User: The target is a TetR family transcriptional regulator from Pseudonocardiaceae.

Target sequence: MAPDAARRSDRSRRAILAAALELVETVGYAKLTIEAVAARAGVGKQTIYRWWPSKGPLLFDAFVELSAVGRAVRPWGDLGDDLKAELRDAIGELVERRFDQVCRVLVHEARTDLVTLLLTPRRVVMEQRLATAQRAGEIRGDVDVPAAVELLLGPVYHRWLLRTGPLTGTFSDTVVDLTLRALRG

Starting minibinder: MRRRRRRRPQAEARRELEGRILEKIEEVERLDEERGARDPFSRLVIRYVIRVFQAQIESFRERYQR

Here is the predicted structure of the unmutated complex.
């Protein structure tokens, strides 16, 4: 069976994206070059330039492919269960190799402002979940909801960024349980 | 406790979340106007974040239109 031009093009695109992500992990963004990506992917550099004019847009498309994991908003039920699900989803995103690589490039480039921006969609959902719980009396009325979200997400992001320990569901479940005791106490 | 009132608080919470997401999209679009044309990293991250917010809204609308 002769290769379909669309299938061949898709294999090349994925090979280029994979090569870029591997190389950025080993040499860093500043040293990443289109020539090195082409060599690793087994393509000519003109093939890469057909899709991406430079390494920035290339990494953006690789990052977009990483984000194919949905950010679906779950039906809300028990508060503890909802927060545990959110933190387990956050861990799943953070341990995904490609997302991790892009975020660490941004930190390396002293762009923590952009890392903060990447984290905003989850913060918005969690803030609303806690605000709803607060109005329902499930947590104290004097709780600073943004601070409570930082208590929930902070330990996960701290472990992820600084590699201080394993990112497990057991860890994040414990963070939720401890935080809820503080918010209900 | 009124059993019918539980549906209204969830519908209100959903509408509030959607409104906050739309507000954040506008905020992030303003940031793109301020930074994105001069800073390719900013543009990349901003457009990704907007896509995530839009996916959240689409998920809400699909789930709660039924």
């Amino acid at each position: 069976m002769a290769p379909d031009a669309a299938r061949r093009s898709d294999r090349s695109r994925r090979a280029i994206l994979a090569a870029a992500l591997e190389l950025v992990e080993t040499v860093g963004y500043a040293k990443l070059t289109i020539e090195a990506v082409a060599a690793r992917a087994g393509v000519g550099k003109q093939t890469i330039y057909r899709w991406w004019p430079s390494k920035g847009p290339l990494l953006f498309d690789a990052f977009v492919e990483l984000s194919a994991v949905g950010r679906a908003v779950r039906p809300w039920g028990d508060l503890g269960d909802d927060l545990k699900a959110e933190l387990r989803d956050a861990i799943g995103e953070l341990v995904e190799r490609r997302f991790d690589q892009v975020c660490r490039v941004l930190v390396h480039e002293a762009r923590t402002d952009l890392v903060t921006l990447l984290l905003t969609p989850r913060r918005v959902v969690m803030e609303q979940r806690l605000a709803t719980a607060q109005r329902a009396g499930e947590i104290r009325g004097d709780v600073d909801v943004p601070a409570a979200v930082e208590l929930l997400l902070g330990p996960v992001y701290h472990r992820w960024l600084l590699r201080t320990g394993p990112l497990t569901g057991t860890f994040s479940d414990t963070v939720v349980d401890l935080t809820l005791r503080a918010l209900r106490g | 406790m009124r059993r019918r009132r539980r549906r209204r608080p969830q519908a209100e919470a959903r509408r509030e979340l959607e409104g906050r997401i739309l507000e954040k999209i506008e905020e992030v679009e303003r940031l793109d106007e301020e930074r994105g044309a001069r800073d390719p990293f900013s543009r990349l991250v901003i457009r990704y974040v907007i896509r995530v917010f839009q996916a959240q809204i689409e998920s809400f609308r699909e789930r709660y239109q039924r």

Model: All structures and binding changes here are computed predictions, not measurements.

User: Binder Arg63 touches target Pro75 and hydrogen-bonds to Val73's backbone. Does R63L impair binding?

Model: No; predicted binding is left intact. Leucine rests against target Arg74 and Pro75, perhaps offsetting the lost hydrogen bond. The starting design remains the reference for comparison.

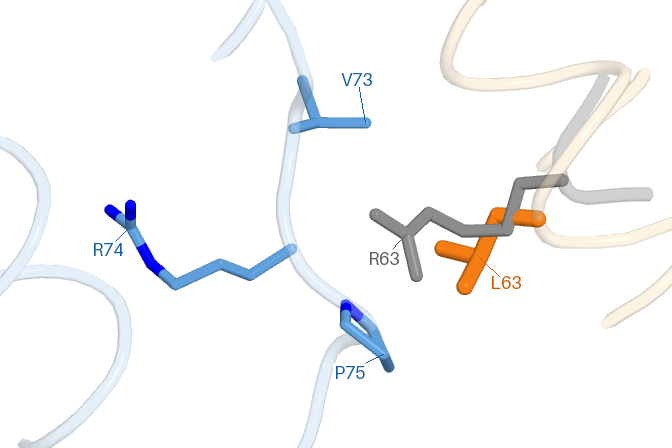
R63L beside target Val73, Arg74 and Pro75, with the old side chain gray, the new one orange and target residues blue. The close-ups each come from a single predicted structure, whose polar contacts are dashed; a bond that most other predictions lack is treated as absent in the text.

User: Binder Arg14 makes no lasting target contact. After R14F, how well does the mutant bind?

Model: Much better than before, the model predicts. Phe14 meets target Val73 and Trp76, probably burying nonpolar surface that arginine left uncovered. This mutant becomes the reference.

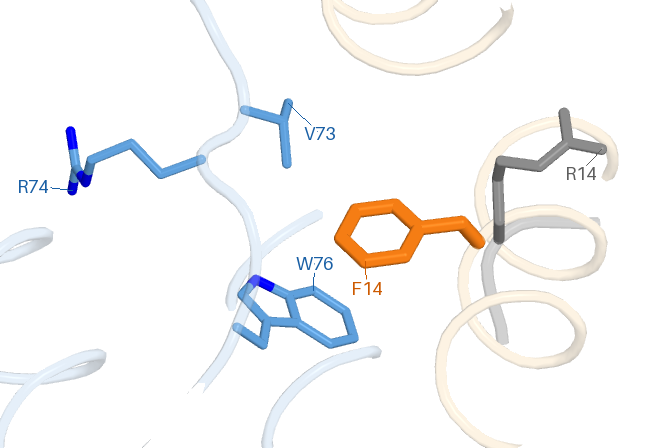
R14F beside target Val73, Arg74 and Trp76.

User: Binder Val45 touches target Phe60 and nearby leucines, Arg51 touches Val64 and Val69, Gln56 touches Arg71, Val73 and Pro121, and Tyr64 grazes Pro75. Judge V45L, R51Q, Q56V and Y64Q together: does binding drop?

Model: Yes, predicted binding drops sharply. No reliable complex emerges, so contacts cannot identify the cause.

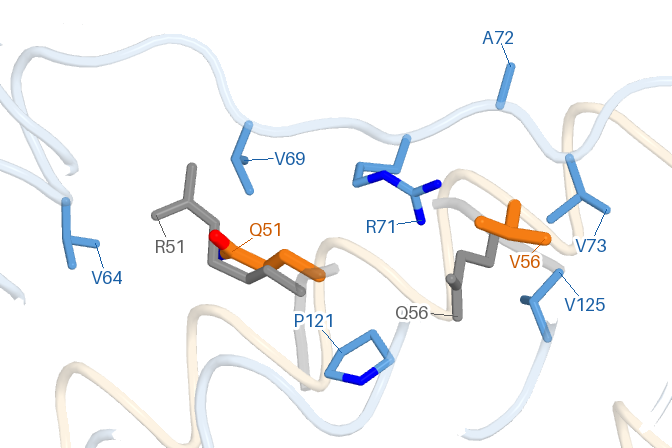
Q56V and R51Q, overlaid on the reference pose, near target Val64, Val69, Arg71 and Pro121.

User: Binder Phe41 sits among target Gly56, Pro57, Phe60, Leu106, Glu109 and Leu114. Does F41Y disrupt association?

Model: Yes, modelled association weakens. Tyrosine keeps only target Phe60 and Leu106, suggesting that its hydroxyl fits this largely nonpolar patch poorly.

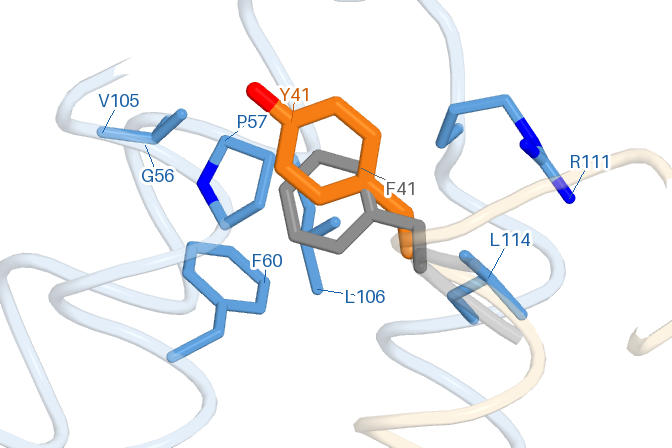
F41Y amid target Pro57, Phe60, Leu106 and Leu114.

User: Binder Phe14 lies against target Val73 and Trp76. Does F14V impair binding?

Model: Yes, predicted binding is greatly impaired. Valine loses both contacts, and binder Gln56 loses its hydrogen bond to target Pro121. Being hydrophobic seems insufficient here without the ring's reach.

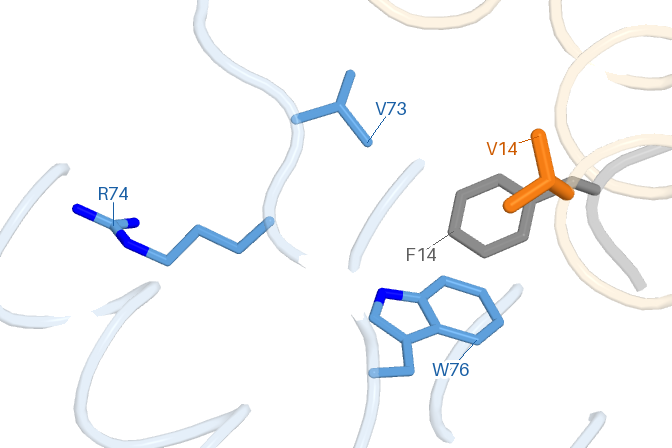
F14V near target Val73 and Trp76.

User: Binder Leu44 touches target Pro57, Phe60 and Asp61; binder Phe14, Phe41 and Gln56 sit as described. After F14H, F41M, L44F and Q56E, how well does the mutant bind?

Model: It is expected to bind far less well, and its placement is uncertain. Replacing both phenylalanines may contribute, but the effects cannot be separated.

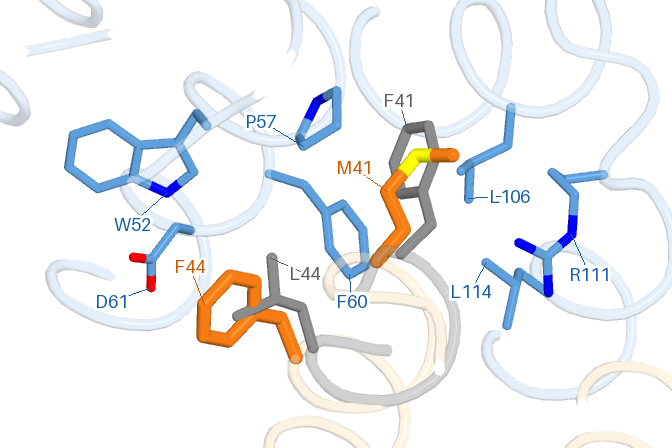
F41M and L44F near target Pro57, Phe60, Asp61 and Leu106.

User: Binder Gln10 hydrogen-bonds to target Trp76, Tyr48 touches Phe60, Phe63, Val64 and Leu118, and Val49 touches Leu117, Leu118 and Pro121. Judge Q10N, Y48L and V49A with the earlier R63L: does binding drop?

Model: Yes, it drops steeply in the model. Asn10 keeps its contacts, but Leu48 loses target Phe60, and Ala49 reaches only target Leu117. The smaller side chains probably underfill this hydrophobic surface.

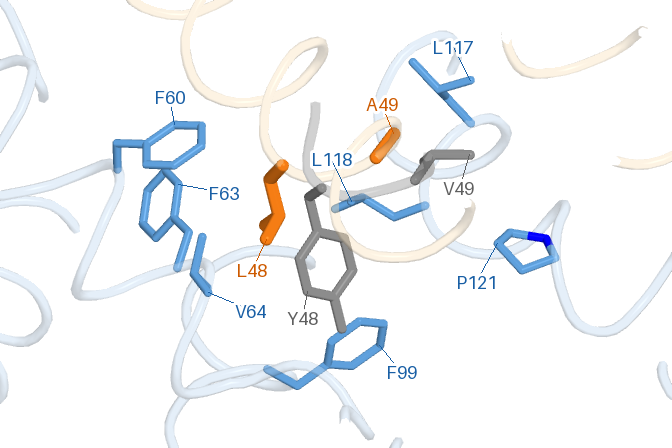
Y48L and V49A facing target Phe60, Phe63, Leu117 and Leu118.

User: Binder Asp39 forms a salt bridge with target Arg111, while binder Arg51 hydrogen-bonds to target Val64, and binder Ser59 and Arg63 to target Val73. Do D39Q, R51M, S59N and R63M disrupt association?

Model: Yes, predicted association is severely disrupted. Losing several polar links could matter, though there is no trustworthy structure to confirm it.

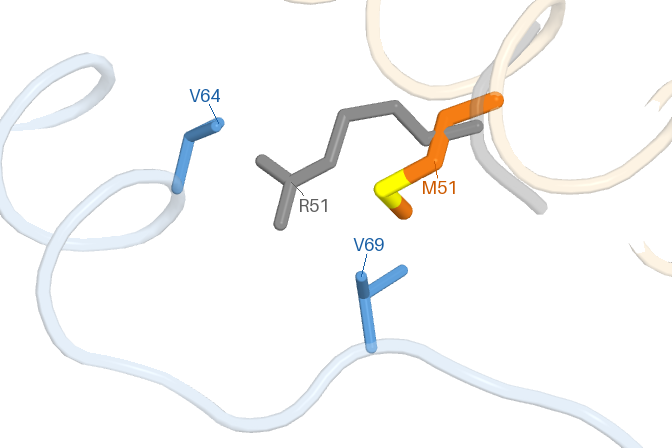
R51M, overlaid on the reference pose, beside target Val64 and Val69.

User: Binder Glu12 has no consistent target partner. Does E12Q impair binding?

Model: No; computed binding is essentially intact. Glutamine also stays clear of the target, so this charge seems dispensable. The reference is unchanged.

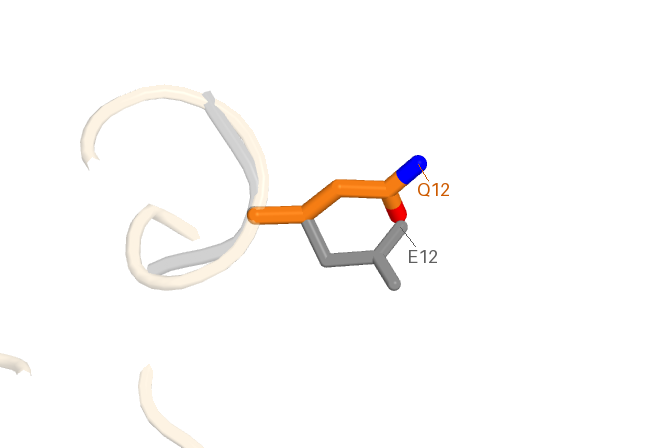
E12Q, with no target residue near enough to draw.

User: Binder Gln10 contacts target Trp76, Phe41 the Leu106 patch, Arg51 Val64 and Val69, and Ser59 Ala72 and Val73. After Q10R, F41Y, R51Q and S59D, how well does the mutant bind?

Model: Far less well, according to the prediction. Asp59 keeps its contacts, but the hydrogen bonds to target Trp76 and Val64 disappear. Those losses may compound the cost of F41Y.

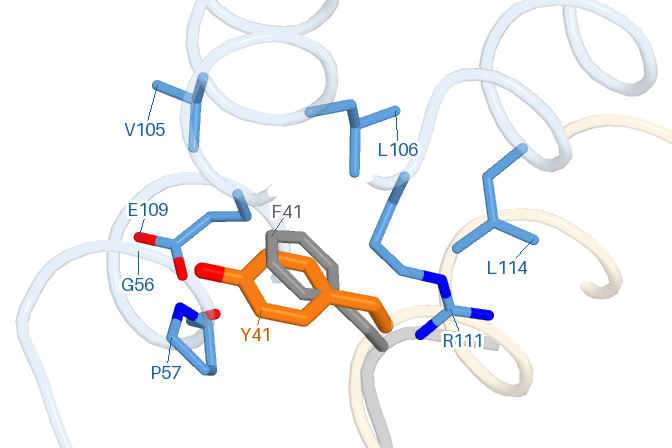
F41Y beside target Gly56, Pro57, Leu106 and Glu109.

User: Binder Val52 nestles against target Arg71 and Pro121. Judge the V52W mutant: does binding drop?

Model: Yes, predicted binding drops heavily. Tryptophan reaches target Gly70, Pro121 and Val125, but binder Val49 and Phe53 lose target Leu118 and Thr120, respectively. Its bulk probably disturbs the neighboring packing.

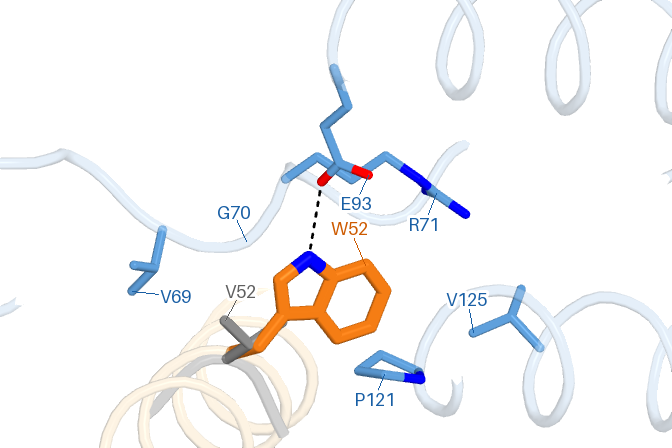
V52W among target Gly70, Arg71, Pro121 and Val125.

User: Binder Ala13 touches target Thr132, Arg20 pairs with Glu127 and Gln128, Val52 touches Arg71 and Pro121, and Ala55 grazes Gly70. Do A13G, R20S, V52I and A55S disrupt association?

Model: No, modelled association is promoted, and this mutant becomes the reference. Ser55 hydrogen-bonds to target Arg71's backbone, as binder Gln56 now does, and Ile52 keeps valine's partners. Ser20 retains target Gln128 but loses the salt bridge, while Gly13 only brushes the target. Firmer contact with the target loop may explain the gain, though no substitution is isolated.

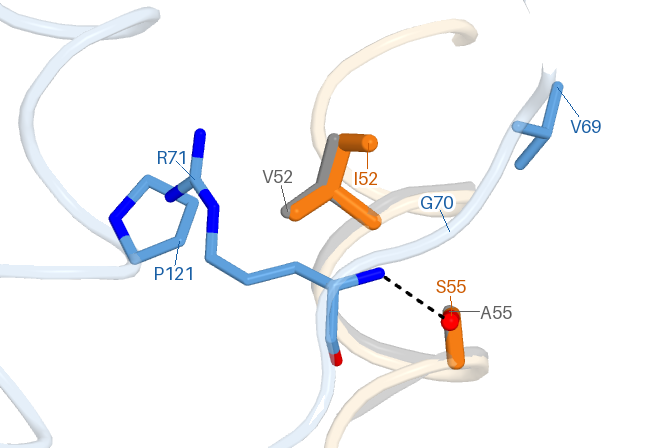
V52I and A55S beside target Gly70, Arg71 and Pro121.

User: Binder Phe60 leans on target Val73. Does F60Y impair binding?

Model: Yes, predicted binding is strongly impaired. Tyrosine still touches target Val73. Binder Gln56 loses its backbone bond to target Arg71, while binder Ser42 gains a bond to target Arg111. These contacts do not explain so large a loss.

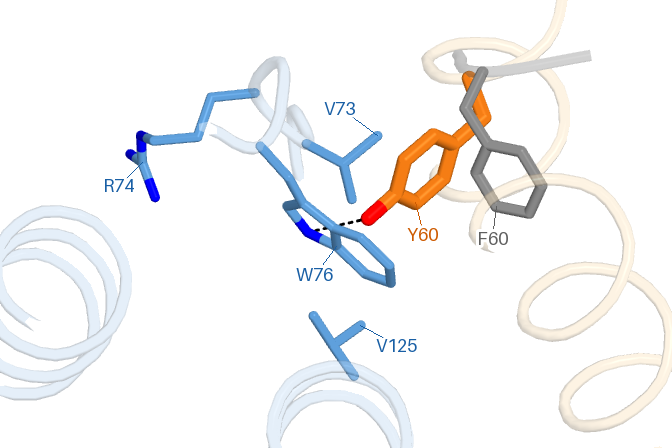
F60Y near target Val73, Trp76 and Val125.

User: Binder Lys24 touches target Val124, Leu31 grazes Leu117, Asp39 pairs with Arg111, and Arg63 contacts Val73 through Pro75. After K24D, L31K, D39G and R63K, how well does the mutant bind?

Model: Expected binding is much weaker, with no dependable bound arrangement. Glycine cannot supply the salt bridge, but any of these substitutions could contribute.

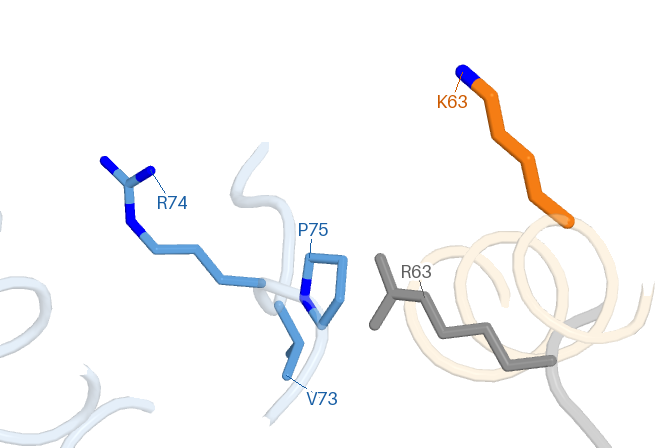
R63K, overlaid on the reference pose, beside target Val73, Arg74 and Pro75.

User: Binder Gln10 contacts target Trp76, Lys24 Val124, Tyr48 the Phe60 and Phe63 patch, and Arg63 the Val73 loop. Judge Q10N, K24E, Y48K and R63L: does binding drop?

Model: Yes, computed binding drops sharply. Lys48 hydrogen-bonds to target Ser67 and Ala68 but leaves both phenylalanines, and Asn10 loses target Trp76. The new polar contacts probably cannot repay the lost packing, although the combination obscures individual effects.

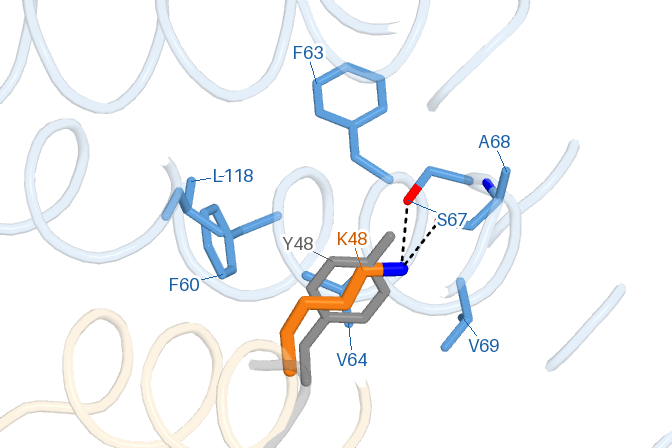
Y48K near target Phe60, Phe63, Ser67 and Ala68.

User: Binder Arg4 has no stable target contact. Binder Leu17 touches target Val73, Val124, Val125 and Gln128, Phe41 occupies the Leu106 patch, and Arg51 now skims Val64 and Val69. Do R4I, L17E, F41Y and R51F disrupt association?

Model: Yes, predicted association is badly disrupted. Phe51 gains packing along target Ala68 to Gly70, but Glu17 loses the target valines and Tyr41 loses target Phe60 and Leu114. Adding polar groups at these nonpolar sites is a plausible cause.

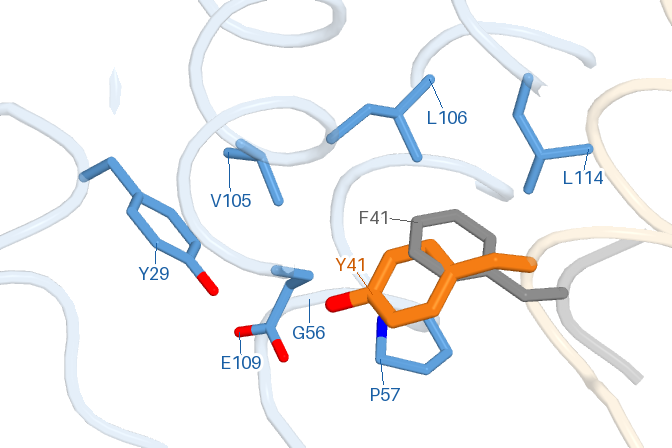
F41Y among target Pro57, Val105, Leu106 and Glu109.

User: Which design comes out best, and what does this target want?

Model: The best carries A13G, R14F, R20S, V52I and A55S, and is predicted to bind far better than the start, with a confidently modelled interface.

Final sequence: MRRRRRRRPQAEGFRELEGSILEKIEEVERLDEERGARDPFSRLVIRYVIRIFQSQIESFRERYQR

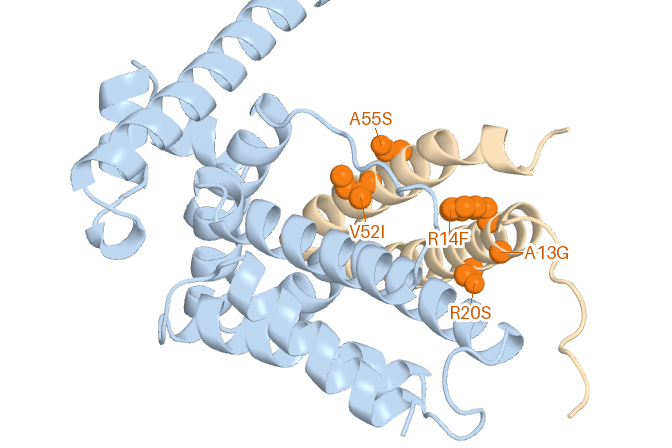
The final complex, with the target pale blue, the binder pale orange and substituted side chains as orange spheres.

The predictions favor a hydrophobic face on the binder's second helix: Phe41, Leu44, Val45, Tyr48, Val49 and Phe53 cover the target around Phe60, Leu118 and Pro121. On the first helix, they favor a ring at position 14 reaching target Trp76, and a nonpolar Leu17 against the target valines. Binder position 52 appears to suit a modest branched side chain, valine or isoleucine.

Around this core, binder Gln10, Ser55, Gln56 and Ser59 hydrogen-bond to the target's loop backbone, and binder Glu16 and Asp39 pair with target Arg135 and Arg111, though their individual contributions are untested. E12Q and R63L are each tolerated.

The predictions disfavor valine at binder position 14, tryptophan at 52, and tyrosine at 41 or 60. Less certainly, since the evidence comes from combined substitutions, they also disfavor shrinking positions 48 and 49 or placing a charge at 17 or 48.